Mutating a minibinder against a DUF2807 domain-containing protein

The target is a DUF2807 domain-containing protein from a Saprospiraceae bacterium.

Target sequence: MKKTLNTGLLLMTLAFSSCFIDFGNTDIFGCITAQGDYIEESFNLEDFARIQLSLPAEVILEQGDDQSVVVEGYESVIDHLNTNIRNGEWDIKLDRCSRNIKDLVIHITLPHLDAVKVSGSGSVFSTNTFTGSGIDIDISGSGKVDMAIDVLSLDGRISGSGDLILEGNGENVDYRISGSGKYRGFNLNSKNTTMDISGSGDAEVLVSDLLEVRISGSGDVFYKGKPQLDVRVSGSGRVIDAN

Starting binder sequence: SDELRAIAAYLAKDAKNYLYREAAKLARKLMSGDIGDDERDRLMKQLERMMRYFDERREERKRRQ

Computed backbone of the complex, before any changes:
Amino acid sequence: MKKTLNTGLLLMTLAFSSCFIDFGNTDIFGCITAQGDYIEESFNLEDFARIQLSLPAEVILEQGDDQSVVVEGYESVIDHLNTNIRNGEWDIKLDRCSRNIKDLVIHITLPHLDAVKVSGSGSVFSTNTFTGSGIDIDISGSGKVDMAIDVLSLDGRISGSGDLILEGNGENVDYRISGSGKYRGFNLNSKNTTMDISGSGDAEVLVSDLLEVRISGSGDVFYKGKPQLDVRVSGSGRVIDAN
Amino acid sequence: SDELRAIAAYLAKDAKNYLYREAAKLARKLMSGDIGDDERDRLMKQLERMMRYFDERREERKRRQ
């Protein structure tokens, strides 16, 4: 009788000790921290052509014939990555809060890429040129997108202080900056560009045929090429010939 | 091609880094000579983009120390 009770109590204390050990992968508020082994894991995801990055991670993109996803990082973080594809979009996020997430790198090969969205401080970098009919690139926060593209249309916006760096060809560009971010496109050949800036952000553009600029605030647009200009500025911003 | 051999050897020294391994594979493919001019141009541009990425990340790590 007493031996059976002592055995039951010992098993319960071991179970409680297991619960406390599980907190070793989180801080005192239950948020995930980067702990455990640094591993490389392949993910088998449904097909997607749109990416939302919601983590302070590095996404490295390549255009290639077969979809592939390889994640490098700490086990504690990788185990909580979202693996669901919704409406052809992979939302790269965790299923709980996180602190001090570091060294998370996500390698993605896709045959087609329609959209890249960064919310927060993460980054996206392409190793090669993404070709297609069009791409949307949205940055909300302080993140960075550095891509090579060859498309008929580029659309999107920076909302915040992030940076967009582009090279290659984009026949028609329609882009917006709300805040203090930067569009760095001196290496992106375009025929027609519309650039709208609300705030203090800056844009660098290379345009051959038509440059339409709308500035509300103190931001500047620097242009290369010899386009026809259509410029409206409300505030102290400028459109500057950078040839 | 001597520049490509140096790049491939440099990248192969860090086999733990996934992207270094992929860049090394790319450099070796360029050295093989079994590719057409258009593909060679695309792969050279890709390798150049990757080397720039590595340089930027190396400089960022130095600043954080």
């Amino acid at each position: 009788m007493k031996k059976t009770l002592n055995t039951g109590l010992l098993l319960m204390t071991l179970a409680f000790s297991s619960c406390f050990i599980d907190f070793g992968n989180t801080d005192i508020f239950g948020c995930i921290t980067a702990q455990g082994d640094y591993i490389e894991e392949s993910f088998n995801l449904e097909d997607f052509a749109r990416i939302q990055l919601s983590l302070p991670a590095e996404v490295i993109l390549e255009q290639g014939d077969d979809q592939s996803v390889v994640v490098e990082g700490y086990e504690s973080v990788i185990d909580h990555l979202n693996t669901n594809i919704r409406n052809g979009e992979w939302d790269i996020k965790l299923d709980r809060c996180s602190r001090n997430i570091k060294d998370l790198v996500i390698h993605i090969t896709l045959p087609h890429l329609d959209a890249v969205k960064v919310s927060g401080s993460g980054s996206v970098f392409s190793t090669n040129t993404f070709t297609g009919s069009g791409i949307d690139i949205d940055i909300s926060g302080s993140g960075k997108v550095d891509m090579a593209i060859d498309v008929l249309s580029l659309d999107g916006r920076i909302s915040g202080s992030g940076d967009l760096i582009l090279e290659g060809n984009g026949e028609n560009v329609d882009y917006r900056i709300s805040g203090s971010g930067k569009y760095r496109g001196f290496n992106l050949n375009s025929k027609n560009t519309t650039m709208d800036i609300s705030g203090s952000g800056d844009a660098e553009v290379l345009v051959s045929d038509l440059l339409e600029v709308r500035i509300s605030g103190s931001g500047d647009v620097f242009y290369k090429g010899k386009p026809q200009l259509d410029v409206r500025v409300s505030g102290s911003g400028r459109v500057i010939d950078a040839n | 091609s001597d520049e490509l051999r140096a790049i491939a050897a440099y990248l192969a020294k860090d086999a733990k880094n996934y992207l270094y391994r992929e860049a090394a594979k790319l450099a070796r493919k360029l050295m093989s000579g079994d590719i057409g001019d258009d593909e060679r141009d695309r792969l050279m541009k890709q390798l150049e983009r990757m080397m720039r990425y590595f340089d930027e990340r190396r400089e960022e790590r130095k600043r954080r120390q």

All structures and effects on binding described here are computed predictions, not laboratory measurements.

The first step, p.Ala27Val + p.Arg52Lys, raises the binder's predicted affinity, and this variant becomes the parent, on which later steps build until one improves on it. Position 27 has no stable target contact. On helix 3, Lys52 keeps the salt bridge to target Asp146 but gives up target Glu167, while binder Gln46 switches its hydrogen bond from target Thr127 to Glu62. These contacts do not clearly explain the gain.

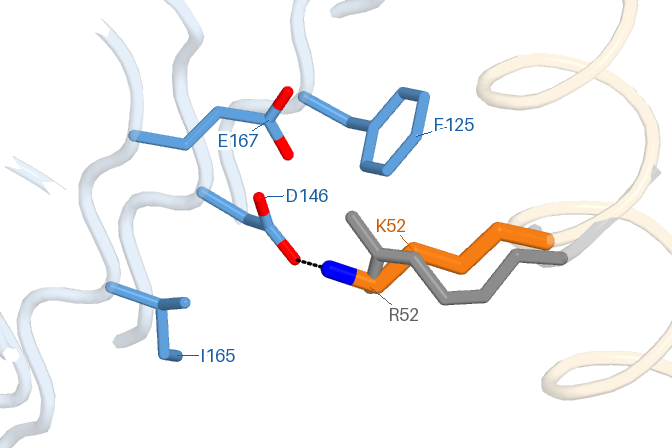
Binder p.Arg52Lys, old side chain gray and new orange, with target Phe125, Asp146 and Glu167 in blue. Each close-up shows one of several predicted models, with close polar atoms joined by dashes; only those that persist from model to model count as bonds in the text.

With p.Tyr18Glu + p.Asp41Ala + p.Met51Lys, predicted affinity is lower. Of these positions only 18, on helix 2, meets the target, where tyrosine lies against Glu40, Val70, Glu72 and His107. Glutamate retains the His107 packing and makes a backbone hydrogen bond to Glu72, but probably suffers from losing the ring and bringing negative charge near Glu40.

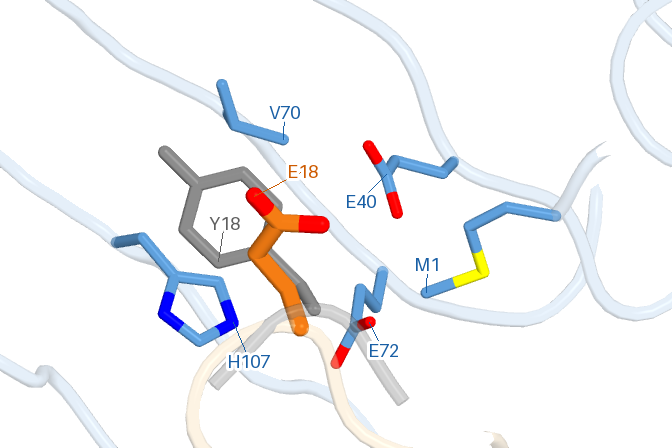
Binder p.Tyr18Glu with target Glu40, Val70, Glu72 and His107.

Next, p.Asn17Lys + p.Arg49Gln + p.Met50Tyr gives far lower predicted affinity. Binder Arg49, on helix 3, forms salt bridges to target Asp146 and Glu167, hydrogen-bonds to the backbone of Ser126 and Asp146, and rests against Phe125 and its neighbors. Glutamine keeps only the Ser126 bond and Thr127 packing, and the binder shifts. Binder positions 17 and 50 keep their contacts, making the lost arginine the likeliest cause.

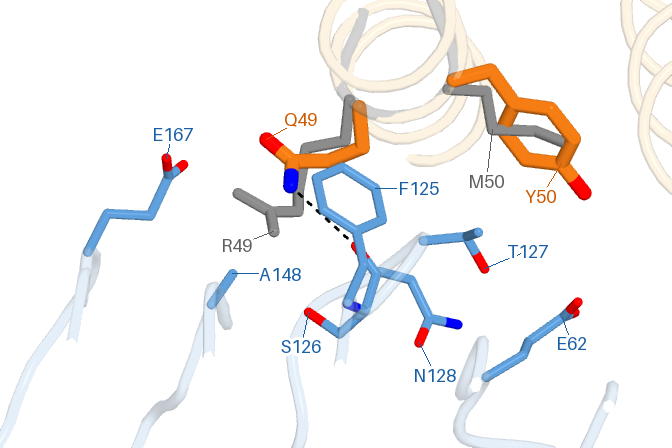
Binder p.Arg49Gln + p.Met50Tyr with target Phe125, Ser126, Thr127 and Glu167.

For p.Leu19His + p.Glu56Asp, predicted affinity is far below the parent's. Histidine on helix 2 still touches target Ile60 and His107, though a polar ring may suit that patch less than leucine does. On helix 3, the shorter Asp56 loses the salt bridge to target Lys144 while remaining near the like-charged Asp146. Either mutation could contribute.

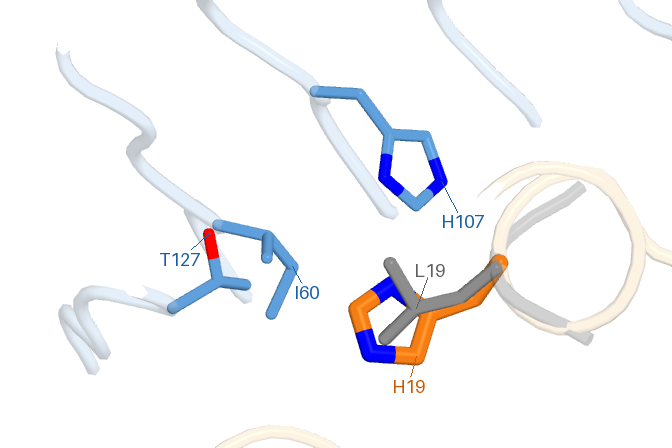
Binder p.Leu19His with target Ile60, His107 and Thr127.

The pair p.Lys16Arg + p.Arg49Glu lowers predicted affinity sharply, and the binder can no longer be placed reliably. Loop residue 16 only grazed the target, so the charge reversal at 49, which faced target Asp146 and Glu167, is the natural suspect.

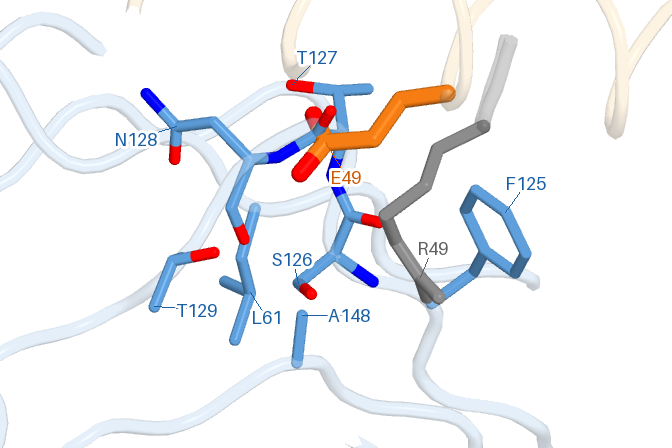
Binder p.Arg49Glu, overlaid on the parent's pose, with target Phe125, Ser126, Thr127 and Ala148.

After p.Arg21Ser + p.Met50Thr + p.Glu56Lys, predicted affinity is lower. The salt bridges from binder Arg21 to target Glu40 and from binder Glu56 to target Lys144 disappear, and Thr50 hardly reaches target Thr127. Binder Leu19 also loses its packing, so the cost may be spread across helices 2 and 3.

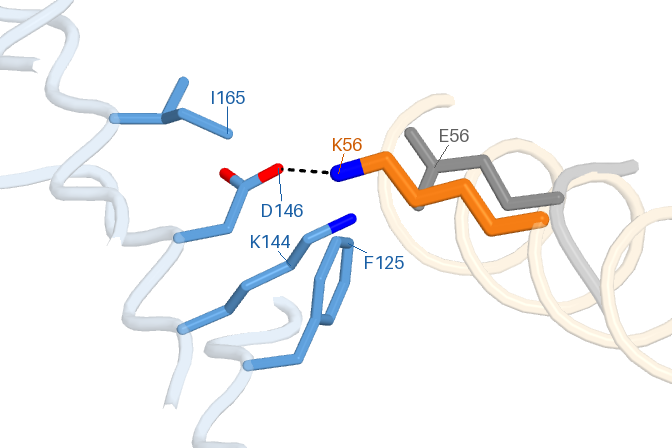
Binder p.Glu56Lys with target Phe125, Lys144 and Asp146.

Introducing p.Tyr18Lys + p.Arg21Asn + p.Lys52Met lowers predicted affinity. Lys18 touches target Val70 and His107 but not the glutamates that tyrosine covered. Asn21 drops the bridge to target Glu40, and Met52 trades the bridge to target Asp146 for packing against Phe125, which apparently does not repay the losses.

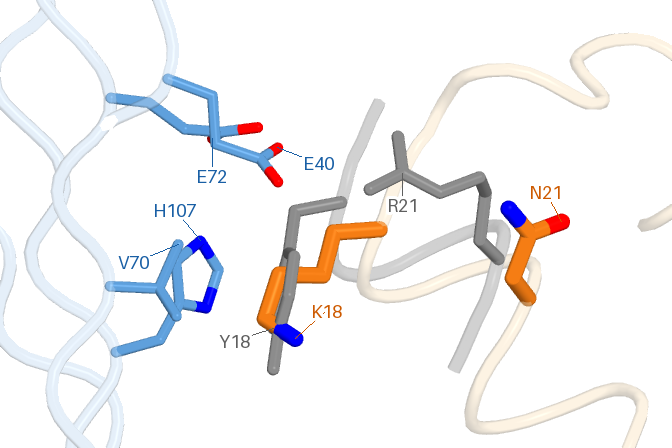
Binder p.Tyr18Lys + p.Arg21Asn with target Glu40, Val70, Glu72 and His107.

With p.Glu56Arg + p.Arg57Lys, predicted affinity is essentially unchanged, and the parent stays. Position 56 swaps its salt bridge from target Lys144 to Asp146, while Lys57 preserves the bridge to target Glu58. The target offers both charges near binder position 56, which may be why either sign can fit if it finds a partner.

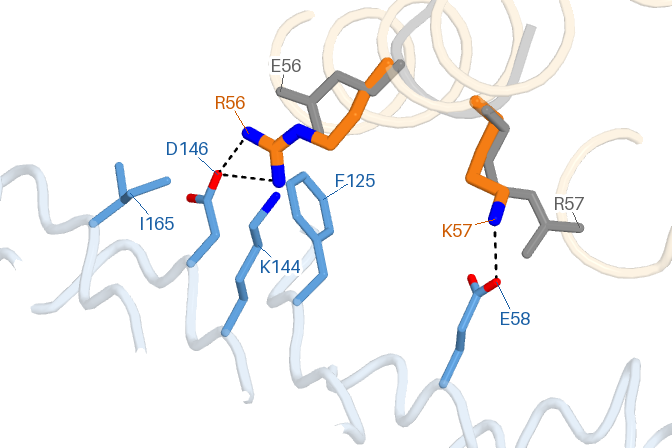
Binder p.Glu56Arg + p.Arg57Lys with target Glu58, Lys144 and Asp146.

The step p.Tyr18His + p.Arg49Glu + p.Glu56Gln yields much lower predicted affinity. There is no trustworthy placement from which to read contacts, but an acid again replaces binder Arg49, plausibly repelling target Asp146 and Glu167.

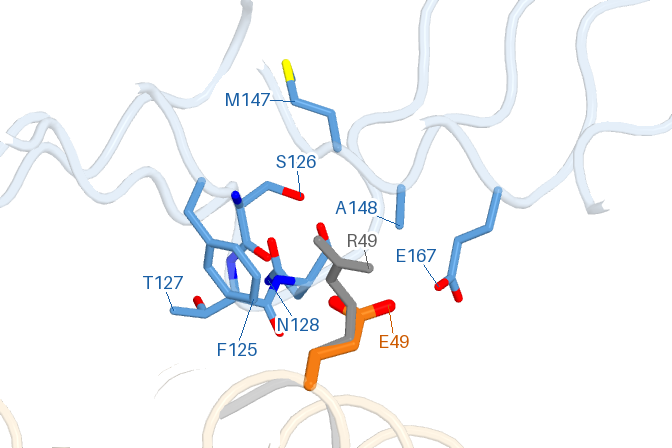
Binder p.Arg49Glu, overlaid on the parent's pose, with target Phe125, Met147, Ala148 and Glu167.

For p.Tyr18Trp + p.Tyr53Gln, predicted affinity is far lower. Trp18 keeps most of tyrosine's contacts but loses target Val70. On helix 3, Gln53 still hydrogen-bonds to target Glu58 and touches Phe125, yet no longer reaches Ile60. Binder Gln46 also loses its bond to target Glu62. Poorer hydrophobic packing is a reasonable explanation, though the mutations cannot be separated.

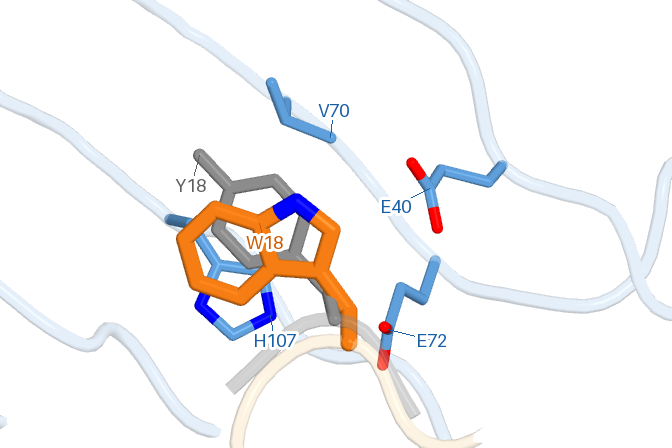
Binder p.Tyr18Trp with target Glu40, Val70, Glu72 and His107.

With p.Asp14Tyr + p.Asn17Gly + p.Tyr20Lys, predicted affinity is higher, and this becomes the parent. Positions 14 and 20 make no lasting target contact, and loop position 17 only brushes target Glu72 before and after. Elsewhere, binder Gln46 regains its bond to target Thr127 and binder Lys52 settles against target Phe125, but binder Leu19 and Arg49 lose some packing and binder Glu22 nears target Glu62. The benefit may be indirect, perhaps through the loop leading into helix 2; the contacts do not settle it.

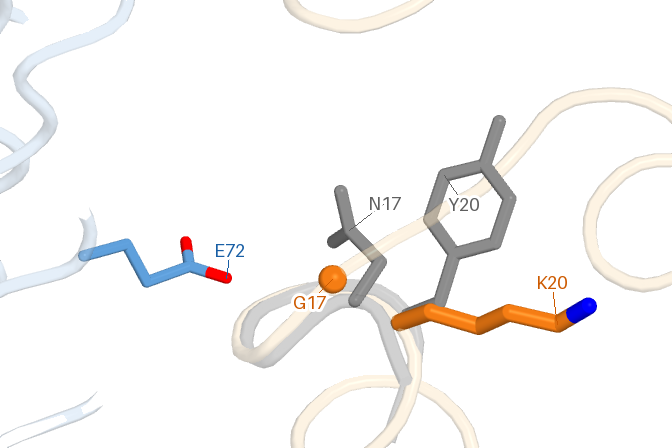
Binder p.Asn17Gly + p.Tyr20Lys with target Glu72.

The combination p.Arg21Lys + p.Tyr53Leu + p.Glu56Asp leaves predicted affinity about level and is not kept. Lys21 maintains the bridge to target Glu40, and this time Asp56 does reach target Lys144. Leu53 loses the hydrogen bond to target Glu58 but still covers Ile60 and Phe125. Set beside the earlier glutamine, this suggests that packing matters more here than the hydrogen bond.

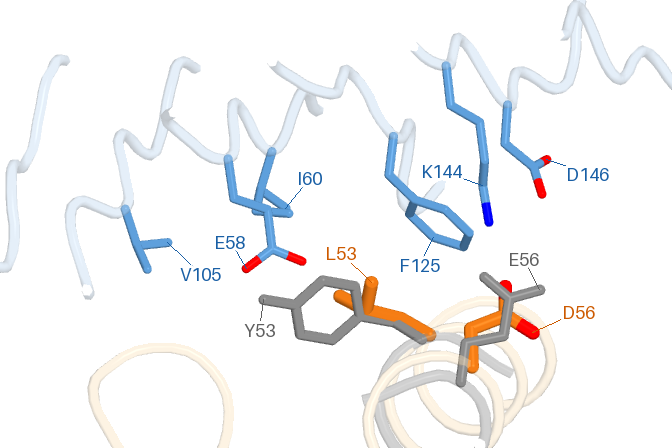
Binder p.Tyr53Leu + p.Glu56Asp with target Glu58, Ile60, Phe125 and Lys144.

After p.Tyr18His + p.Asp41Glu + p.Lys62Glu, predicted affinity is much the same, so the parent stands. His18 reproduces tyrosine's contacts, including target Val70, and adds a hydrogen bond to target Glu40, so a smaller ring seems adequate. Binder positions 41 and 62 do not engage the target.

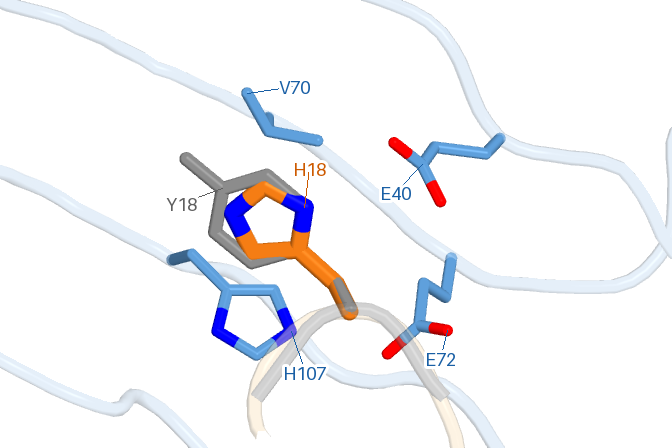
Binder p.Tyr18His with target Glu40, Val70, Glu72 and His107.

The pair p.Gly17Arg + p.Leu19Ala lowers predicted affinity. Arg17 gains packing and a hydrogen bond with target Tyr38, but Ala19 no longer reaches target Ile60. The recently gained contacts of binder Gln46 and Lys52 also vanish. These losses seem to outweigh the new loop contact.

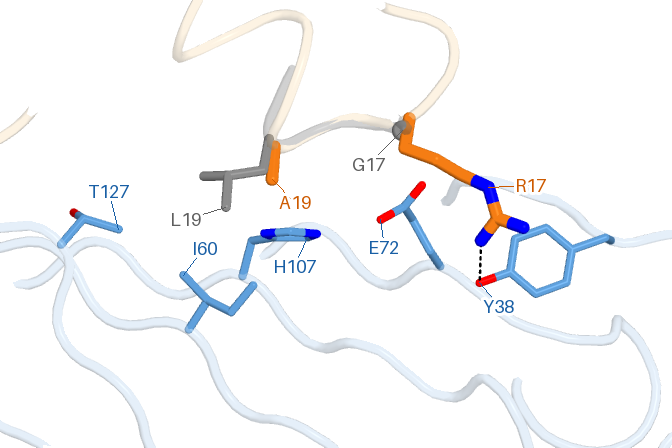
Binder p.Gly17Arg + p.Leu19Ala with target Tyr38, Ile60 and His107.

Next, p.Arg21Ile + p.Gln46Asn + p.Lys52Arg sends predicted affinity far lower. Ile21 cannot form the salt bridge to target Glu40. Asn46, a methylene shorter than glutamine, loses the hydrogen bonds to target Glu62 and Thr127 and touches only Asn128. Arg52 recovers the bridge to target Glu167, so positions 21 and 46 look the more likely causes.

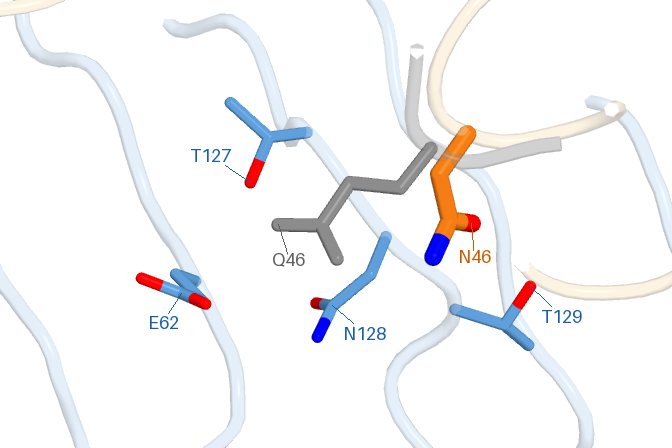
Binder p.Gln46Asn with target Glu62, Thr127 and Asn128.

With p.Tyr18Met + p.Leu19Ile + p.Glu56Ser, predicted affinity is lower than the parent's. Ile19 preserves contact with target Ile60. Met18 keeps target Val70 and His107 but stops packing against Glu40 and Glu72, and Ser56 forfeits the bridge to target Lys144. Either loss could account for the decline.

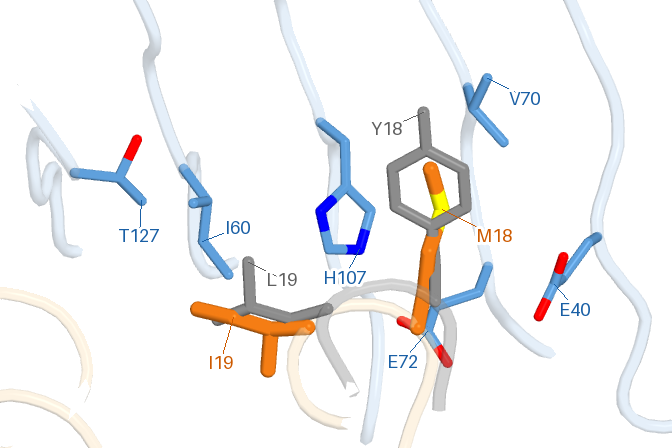
Binder p.Tyr18Met + p.Leu19Ile with target Glu40, Ile60, Val70, Glu72 and His107.

The step p.Tyr18Asn + p.Gln46Thr + p.Arg49His gives much lower predicted affinity, with no dependable binding geometry. Every replaced residue was well engaged. Histidine, shorter than arginine and mostly neutral, is unlikely to bridge target Asp146 and Glu167, though the other mutations may share the blame.

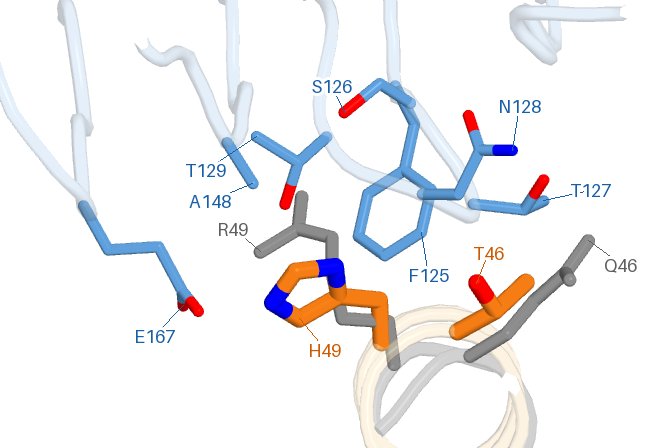
Binder p.Gln46Thr + p.Arg49His, overlaid on the parent's pose, with target Phe125, Thr127, Asn128 and Glu167.

The best design overall carries p.Asp14Tyr + p.Asn17Gly + p.Tyr20Lys + p.Ala27Val + p.Arg52Lys, with higher predicted affinity than the start and a confidently modelled interface.

Final binder sequence: SDELRAIAAYLAKYAKGYLKREAAKLVRKLMSGDIGDDERDRLMKQLERMMKYFDERREERKRRQ

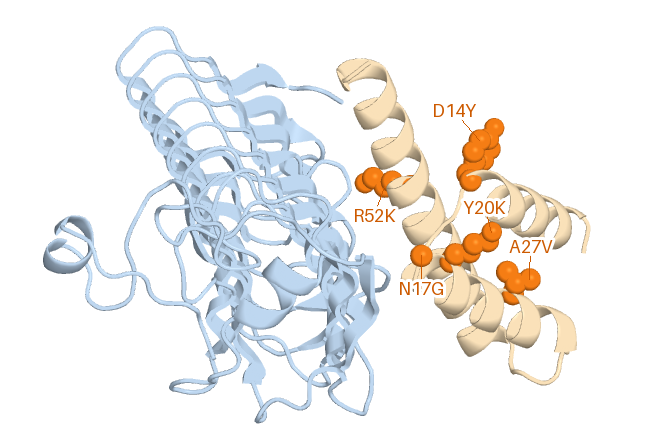
The final complex, with the target pale blue, the binder pale orange and side chains that differ from the start as orange spheres.

Because mutations always came in groups, the preferences at single positions are inferences. The predictions most consistently favor arginine at binder position 49, engaging target Asp146, Glu167 and the nearby backbone. Along the same helix they favor glutamine at 46 to reach target Glu62 and Thr127, tyrosine or leucine at 53 to cover target Ile60 and Phe125, positive residues at 52 and 57, and a charge at 56 that can complete a salt bridge. On helix 2 they favor tyrosine or histidine at 18, leucine at 19 against target Ile60, and arginine or lysine at 21 for target Glu40. They disfavor acids at binder positions 18 and 49, small or polar side chains against target Ile60, and every replacement tried for binder Arg49.